The target is histidinol-phosphate transaminase from Actinomycetota, possibly a single domain of it.

Target sequence: MEARVARIAEERGRVAAALRDLPVDSWPSDANFILFRPRDRAADEVWGALLTHSVLIRNCADWDGLRGCLRVTIGTAEENDRFLHALKESL

Starting minibinder: MIIFSPKGLKKFQKMHQKIKKLIDKELGAVLSAAERQKVLNEFVNKVEEELAITAGANHGHGEGVTDDELDAVLDAAEKLFKKFIARIKAAHQ

The two are predicted to dock like this:
Amino acid sequence: MEARVARIAEERGRVAAALRDLPVDSWPSDANFILFRPRDRAADEVWGALLTHSVLIRNCADWDGLRGCLRVTIGTAEENDRFLHALKESL
Amino acid sequence: MIIFSPKGLKKFQKMHQKIKKLIDKELGAVLSAAERQKVLNEFVNKVEEELAITAGANHGHGEGVTDDELDAVLDAAEKLFKKFIARIKAAHQ
Repeated sequence: MEARVARIAEERGRVAAALRDLPVDSWPSDANFILFRPRDRAADEVWGALLTHSVLIRNCADWDGLRGCLRVTIGTAEENDRFLHALKESL
Repeated sequence: MIIFSPKGLKKFQKMHQKIKKLIDKELGAVLSAAERQKVLNEFVNKVEEELAITAGANHGHGEGVTDDELDAVLDAAEKLFKKFIARIKAAHQ
């Protein structure tokens, strides 16, 4: 297995674990992204708050089967930390 | 995901506002506020997708995009969405 693929899988696991401590629903994934749904704020509001923290992720909230969901692509550890910090401020 | 520099964030926010105003102007008579928000979300998601591809192709993982790459992606997305908005408007005439 290539080192890059292993790093993404490790970071995906780390980010998934951090999400379990936040007021969001999230789902297991073998892909290079995680889907999550904020419980306490509308997804569009969380998306907008993340952008004010300079973090742009995909908004899936109006897609069939993904109502209220956002999608974060797993990046480097630094990028993932930036995402998690911004998300905590945006929920 | 894309992490913006302060300059990049301002560029994105300016284009985002520009597209929102265009959507409201051109489609306000034919689409609801919720429907216009969906069109705006499609613009945003297209930009995020193209920036992520650009970042992966040009910088490896963990690096952002350059100002020039951001400008190119934003300009291309604007052109695409002007055509898309015109198509939606024509379909409601």

All structures and outcomes described here are computed predictions, plausible but untested by experiment.

Round 1 makes the binder mutations A55K+F84K, which are predicted to improve binding. In helix 2, A55 has no stable contact with the target, whereas the longer, positively charged lysine forms a salt bridge with target E79. Position 84, in helix 3, makes no lasting contact as either residue, so the salt bridge is the likelier explanation, though it is not tested alone. Both mutations are carried forward.

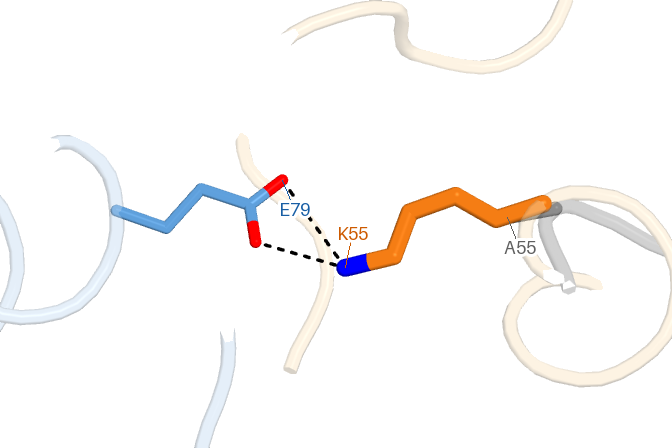
A55K beside target E79, with the old side chain in gray, the new one in orange and the target in blue. The close-ups each come from a single predicted structure, whose polar contacts are dashed; some don't hold up in repeat predictions, and the text doesn't count them.

In round 2, L9S+E49Y comes out behind the best design so far in the prediction and is dropped. Binder L9, in helix 1, rests against target L51 and S54; serine keeps the S54 contact but trades packing against L51 for a hydrogen bond to its backbone. In helix 2, E49 lies against target R58, which tyrosine only grazes. Either loss of packing could be responsible.

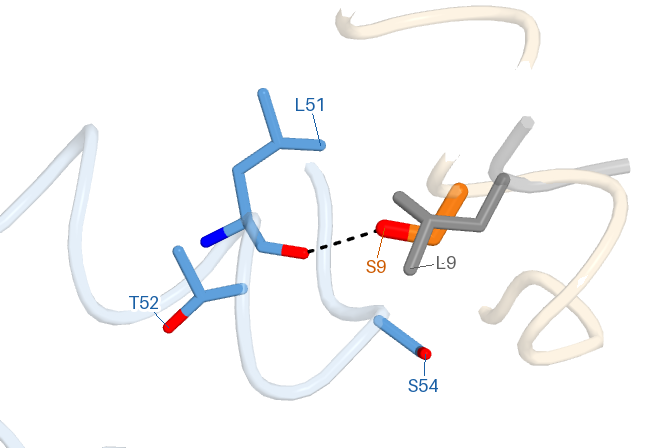
L9S with target L51, T52 and S54.

Round 3, M1Y+I3D, is expected to hurt binding severely and is not kept. In the binder's N-terminal loop, M1 nestles among target V72, E79 and F83. Tyrosine gives up V72, reaches target V55 and I57, and hydrogen-bonds to the E79 backbone. Binder I3 covers target V55, E79 and R82, while aspartate offers only a salt bridge to R82. The new polar bonds may be poor compensation for the original hydrophobic fit.

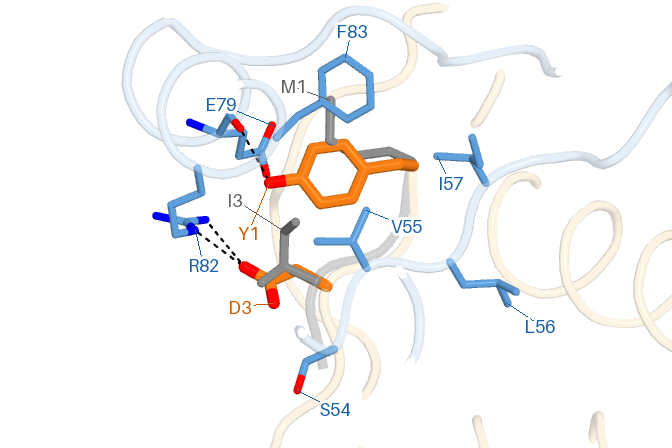
M1Y+I3D among target S54, V55, L56, I57, E79, R82 and F83.

With A52M+H61P in round 4, the binder is more likely to bind, by the model. Neither original residue holds a steady contact. Methionine extends from helix 2 to T73 on a target strand, and the loop proline brushes target T76. Added packing or a stiffer loop may outweigh the packing lost elsewhere, including that of binder I3 against target V55. This variant becomes the best design so far.

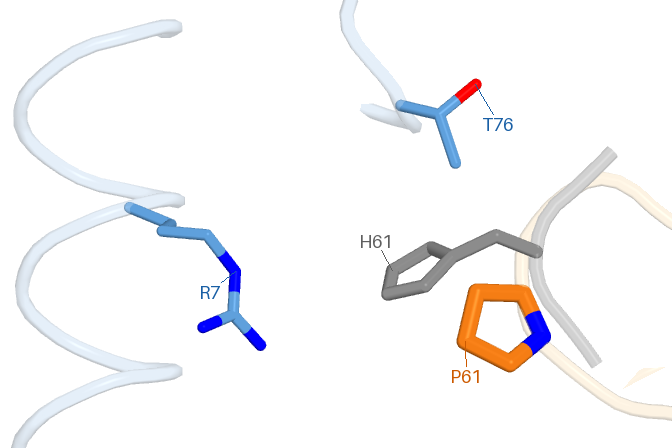
H61P with target R7 and T76.

Round 5 tests K38H, and predicted binding is essentially unchanged. The helix 2 lysine leans on D62 in a target loop; histidine preserves that contact and adds a hydrogen bond. That bond may simply make up for giving up a positive charge near an acidic residue. The binder keeps K38.

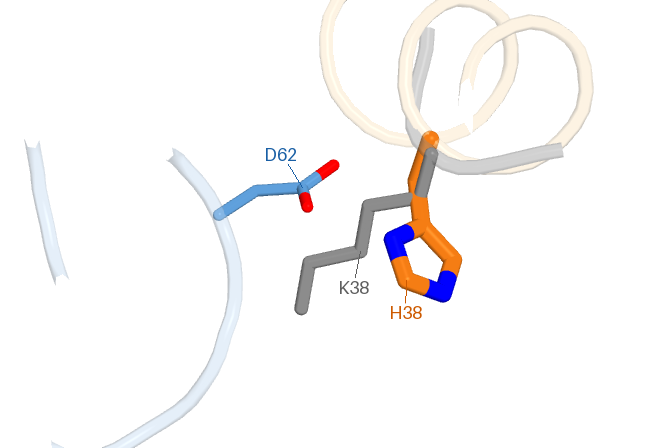
K38H next to target D62.

Q37Y, in round 6, comes out level with the best design so far in the prediction. Glutamine at this helix 2 position scarcely reaches target D44, while tyrosine lies against it and hydrogen-bonds to both D44 and target N59. The extra bonds bring no evident advantage, perhaps because they replace bonds to water. Q37 stays.

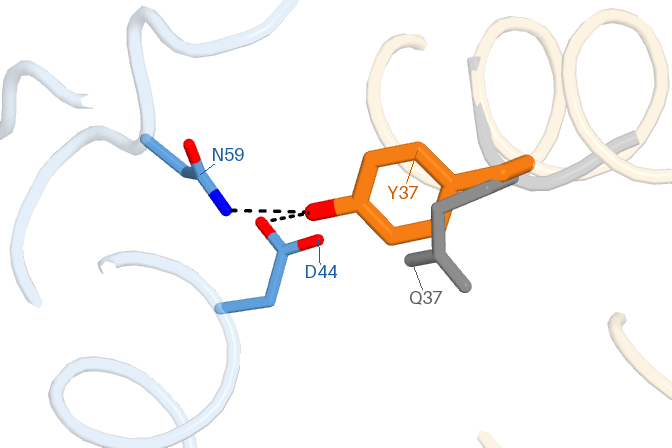
Q37Y with target D44 and N59.

Round 7 introduces F4H+E48M, which is predicted to impair binding greatly. In the N-terminal loop, F4 sits against target L51, S54 and L56 and shares a backbone hydrogen bond with S54. In helix 2, E48 touches target L56 and forms a salt bridge with target R58. The mutant cannot be placed reliably on the target, so its contacts are unknown. A more polar ring at position 4 and the missing charge at 48 are both plausible causes, and the pair is discarded.

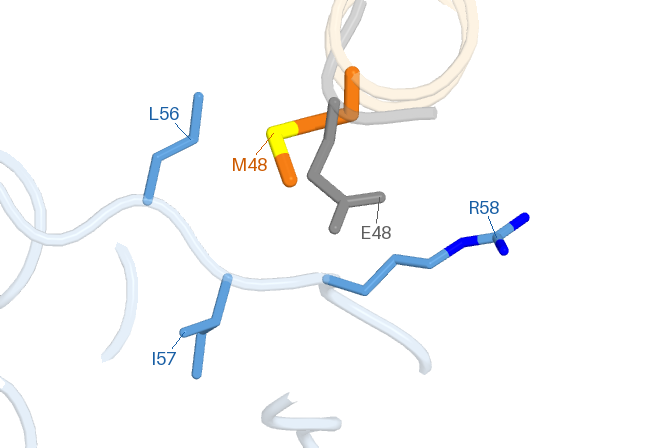
E48M with target L56, I57 and R58.

In round 8, Q13M+K55L is predicted to diminish binding and is set aside. Methionine in helix 1 turns a glancing contact with target L51 into firmer packing, but leucine at 55 loses the salt bridge to target E79. Binder I3 also parts from E79, and binder H16 from target W47. Together with round 1, this suggests that a positive charge at 55 is useful, although neither round isolates it.

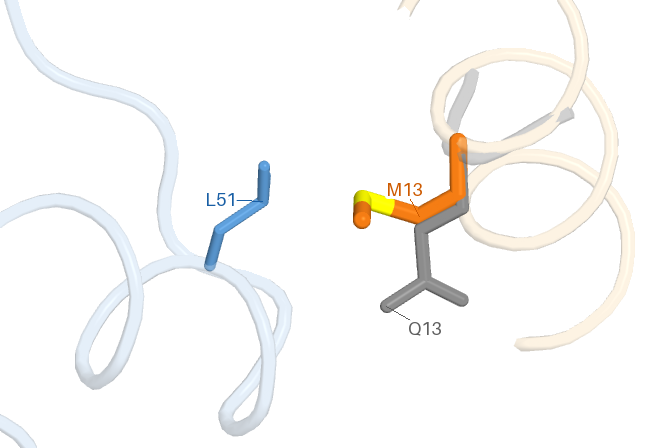
Q13M beside target L51.

The round 9 variant, I2Q+I3H, falls far behind in the prediction. In the N-terminal loop, glutamine retains the backbone hydrogen bond between position 2 and target L56 but loses isoleucine's packing against that leucine. Histidine at 3 still meets target E79 and R82, adding target V55 and a bond to the E79 backbone. These positions seem to prefer aliphatic side chains even when a polar one makes more contacts. Both isoleucines remain.

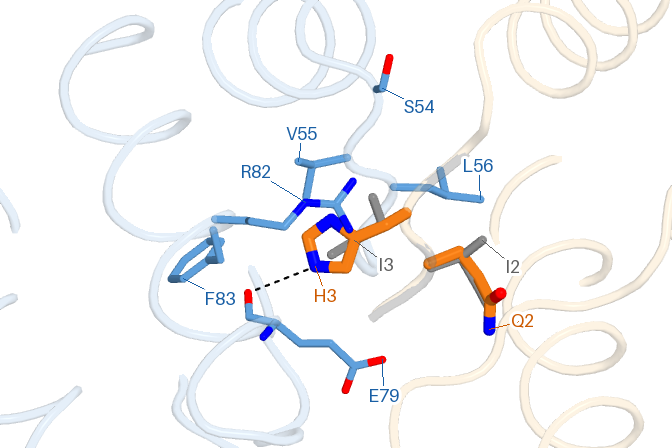
I2Q+I3H with target S54, V55, L56, E79, R82 and F83.

Round 10 brings F12L+E48N, leaving the design much less likely to bind, by the model. From helix 1, F12 spans target W47, L51 and L56, of which the smaller leucine reaches only L51. Asparagine at 48 still touches L56 but cannot form the salt bridge with target R58. Binder M1, H16 and N45 also lose contacts. Reduced hydrophobic coverage and the lost charge may both matter, and neither mutation is kept.

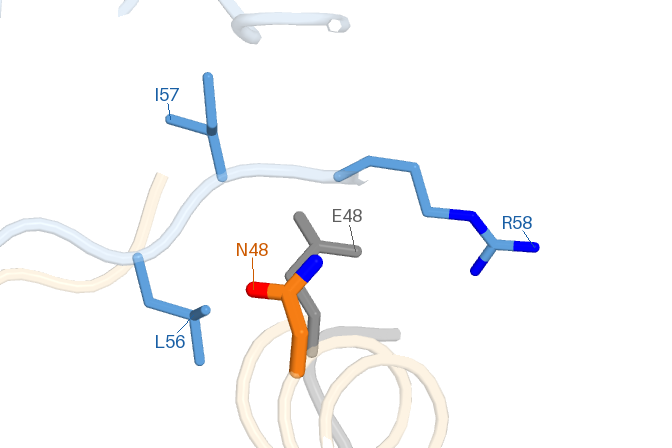
E48N near target L56, I57 and R58.

I3S+L9Q, in round 11, is expected to hurt binding badly and is rejected. Serine at 3 only skims target S54 and R82, where isoleucine fits against target E79 and R82. Glutamine at 9 leaves target L51 and instead contacts and hydrogen-bonds to target T52 and S54. As in round 2, hydrogen bonds do not appear to make up for lost nonpolar packing.

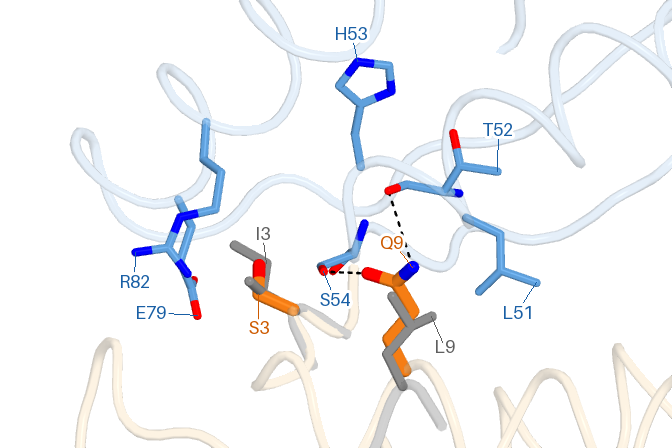
I3S+L9Q with target L51, T52, H53, S54, E79 and R82.

Round 12, F4L+G64S, makes no appreciable difference to predicted binding. Leucine loses the ring's packing against target L51, S54 and L56, yet holds the backbone hydrogen bond to S54. Loop position 64 has no stable contact before or after. The ring may be dispensable, or its loss may be offset by new contacts, such as a backbone hydrogen bond between binder M1 and target T73. The best design so far is unchanged.

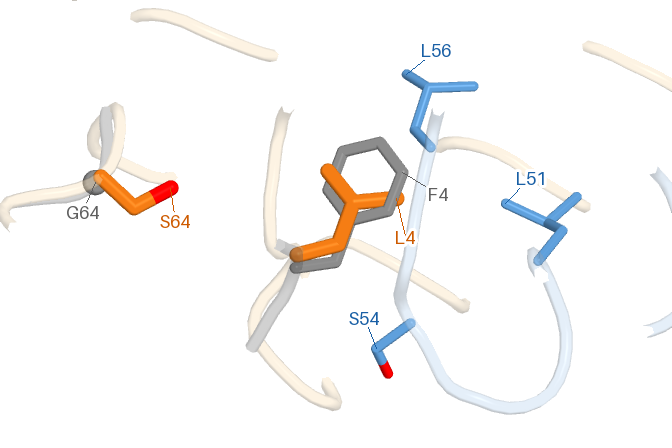
F4L+G64S with target L51, S54 and L56.

In round 13, L9I+H16A is predicted to impair binding and is not adopted. Isoleucine at 9 maintains the contacts with target L51 and S54 and adds target T52. Further along helix 1, alanine loses the contact that H16 makes with target W47. Uncovering part of that tryptophan is a reasonable explanation, though a poorer fit of the β-branched isoleucine cannot be excluded.

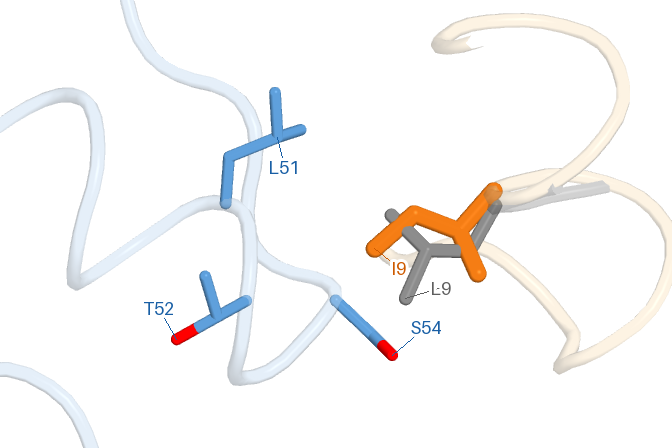
L9I beside target L51, T52 and S54.

Round 14 tries I3Y+N41D, which is predicted to diminish binding sharply. Tyrosine at 3 keeps isoleucine's partners, adds target V55 and hydrogen-bonds to the backbone of target E79 and F83. In helix 2, N41 hydrogen-bonds to target D62, whereas aspartate puts a negative charge near target D44. The salt bridge from binder E48 to target R58 disappears, as do contacts made by binder H16 and K38. Charge repulsion, the bulkier tyrosine or both may unsettle the interface, and the variant is dropped.

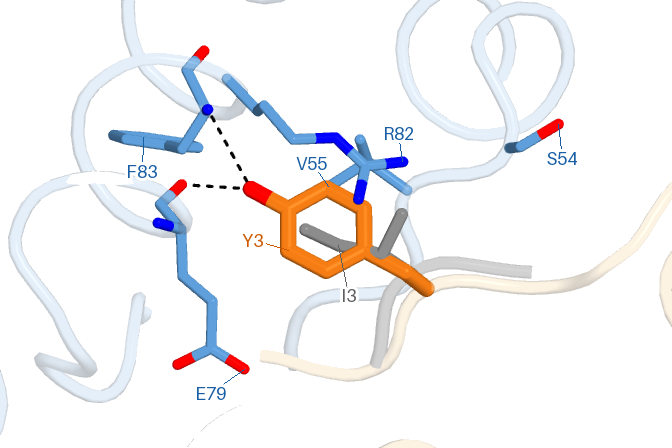
I3Y among target S54, V55, E79, R82 and F83.

Round 15 tests V44G, which is predicted to boost binding. The helix 2 valine lies against target W47, and glycine gives up that contact. Its neighbors gain, however: binder N41 hydrogen-bonds to target D44, binder N45 settles against target N59, and binder E48 reaches target I57. Removing the side chain may let the helix sit closer to the target. The mutation is carried forward.

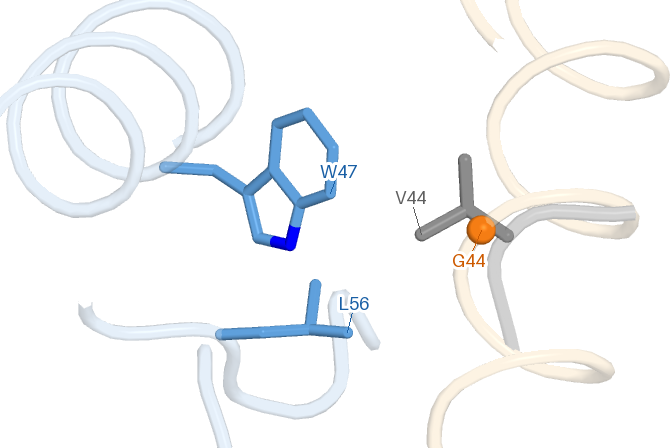
V44G with target W47 and L56.

In round 16, E26L+M52E is expected neither to help nor to hurt. Position 26, in helix 1, has no steady partner on the target in either form. Glutamate at 52 retains only a trace of methionine's contact with target T73, while binder N41 gains packing against target N59, and binder E48 and E49 against target R58. These gains may compensate, or the T73 contact may matter little. Neither mutation is retained.

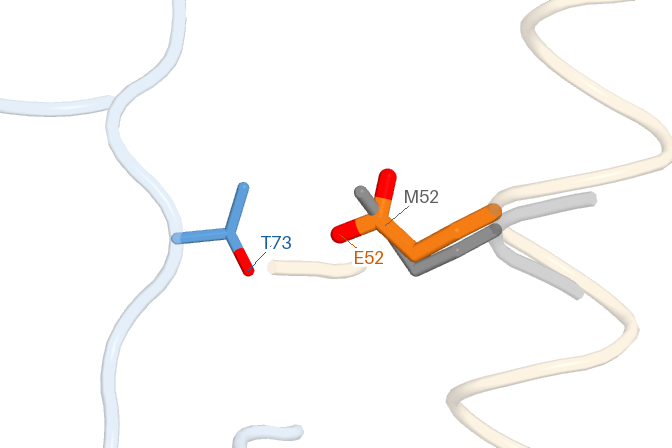
M52E beside target T73.

The best design overall is the round 15 variant, V44G+A52M+K55 replacing A55+H61P+F84K, which comes out far ahead of the start in the prediction and has a confidently modelled interface.

Final sequence: MIIFSPKGLKKFQKMHQKIKKLIDKELGAVLSAAERQKVLNEFGNKVEEELMITKGANHGPGEGVTDDELDAVLDAAEKLFKKKIARIKAAHQ

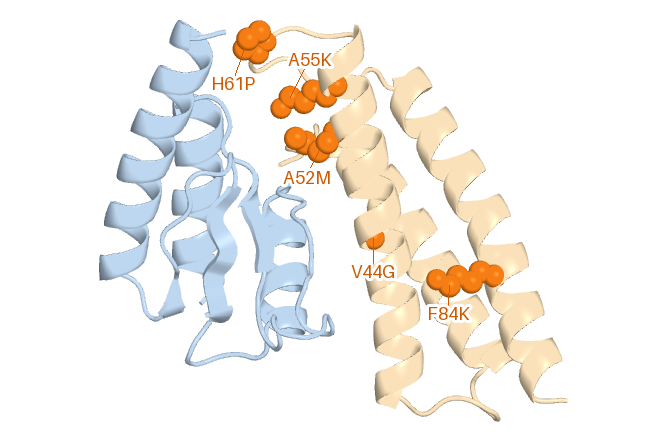
The whole final complex, with the target in pale blue, the binder in pale orange and the side chains that differ from the start as orange spheres.

For this target, the predictions favor a hydrophobic N-terminal loop on the binder: M1 against target V72, E79 and F83, I2 against target L56, and I3 across target E79 and R82. Backbone hydrogen bonds from binder positions 2 and 4 hold the loop, and position 4 appears to accept leucine as well as phenylalanine. In helix 1, they favor leucine at 9 and rings at 12 and 16 to cover target W47, L51 and L56. Helix 2 does best with complementary charges, E48 for target R58 and K55 for target E79, neutral polar residues at 41 and 45 near target D44 and N59, and glycine rather than valine at 44. Binder positions 37, 38 and 52 seem more tolerant.

The predictions disfavor polar or aromatic replacements in the binder's first three positions, smaller side chains over the target's hydrophobic patch, removal of either salt bridge, and a negative charge beside target D44, although each of these lessons rests on paired mutations. Extra hydrogen bonds alone are not a dependable route to better predicted binding.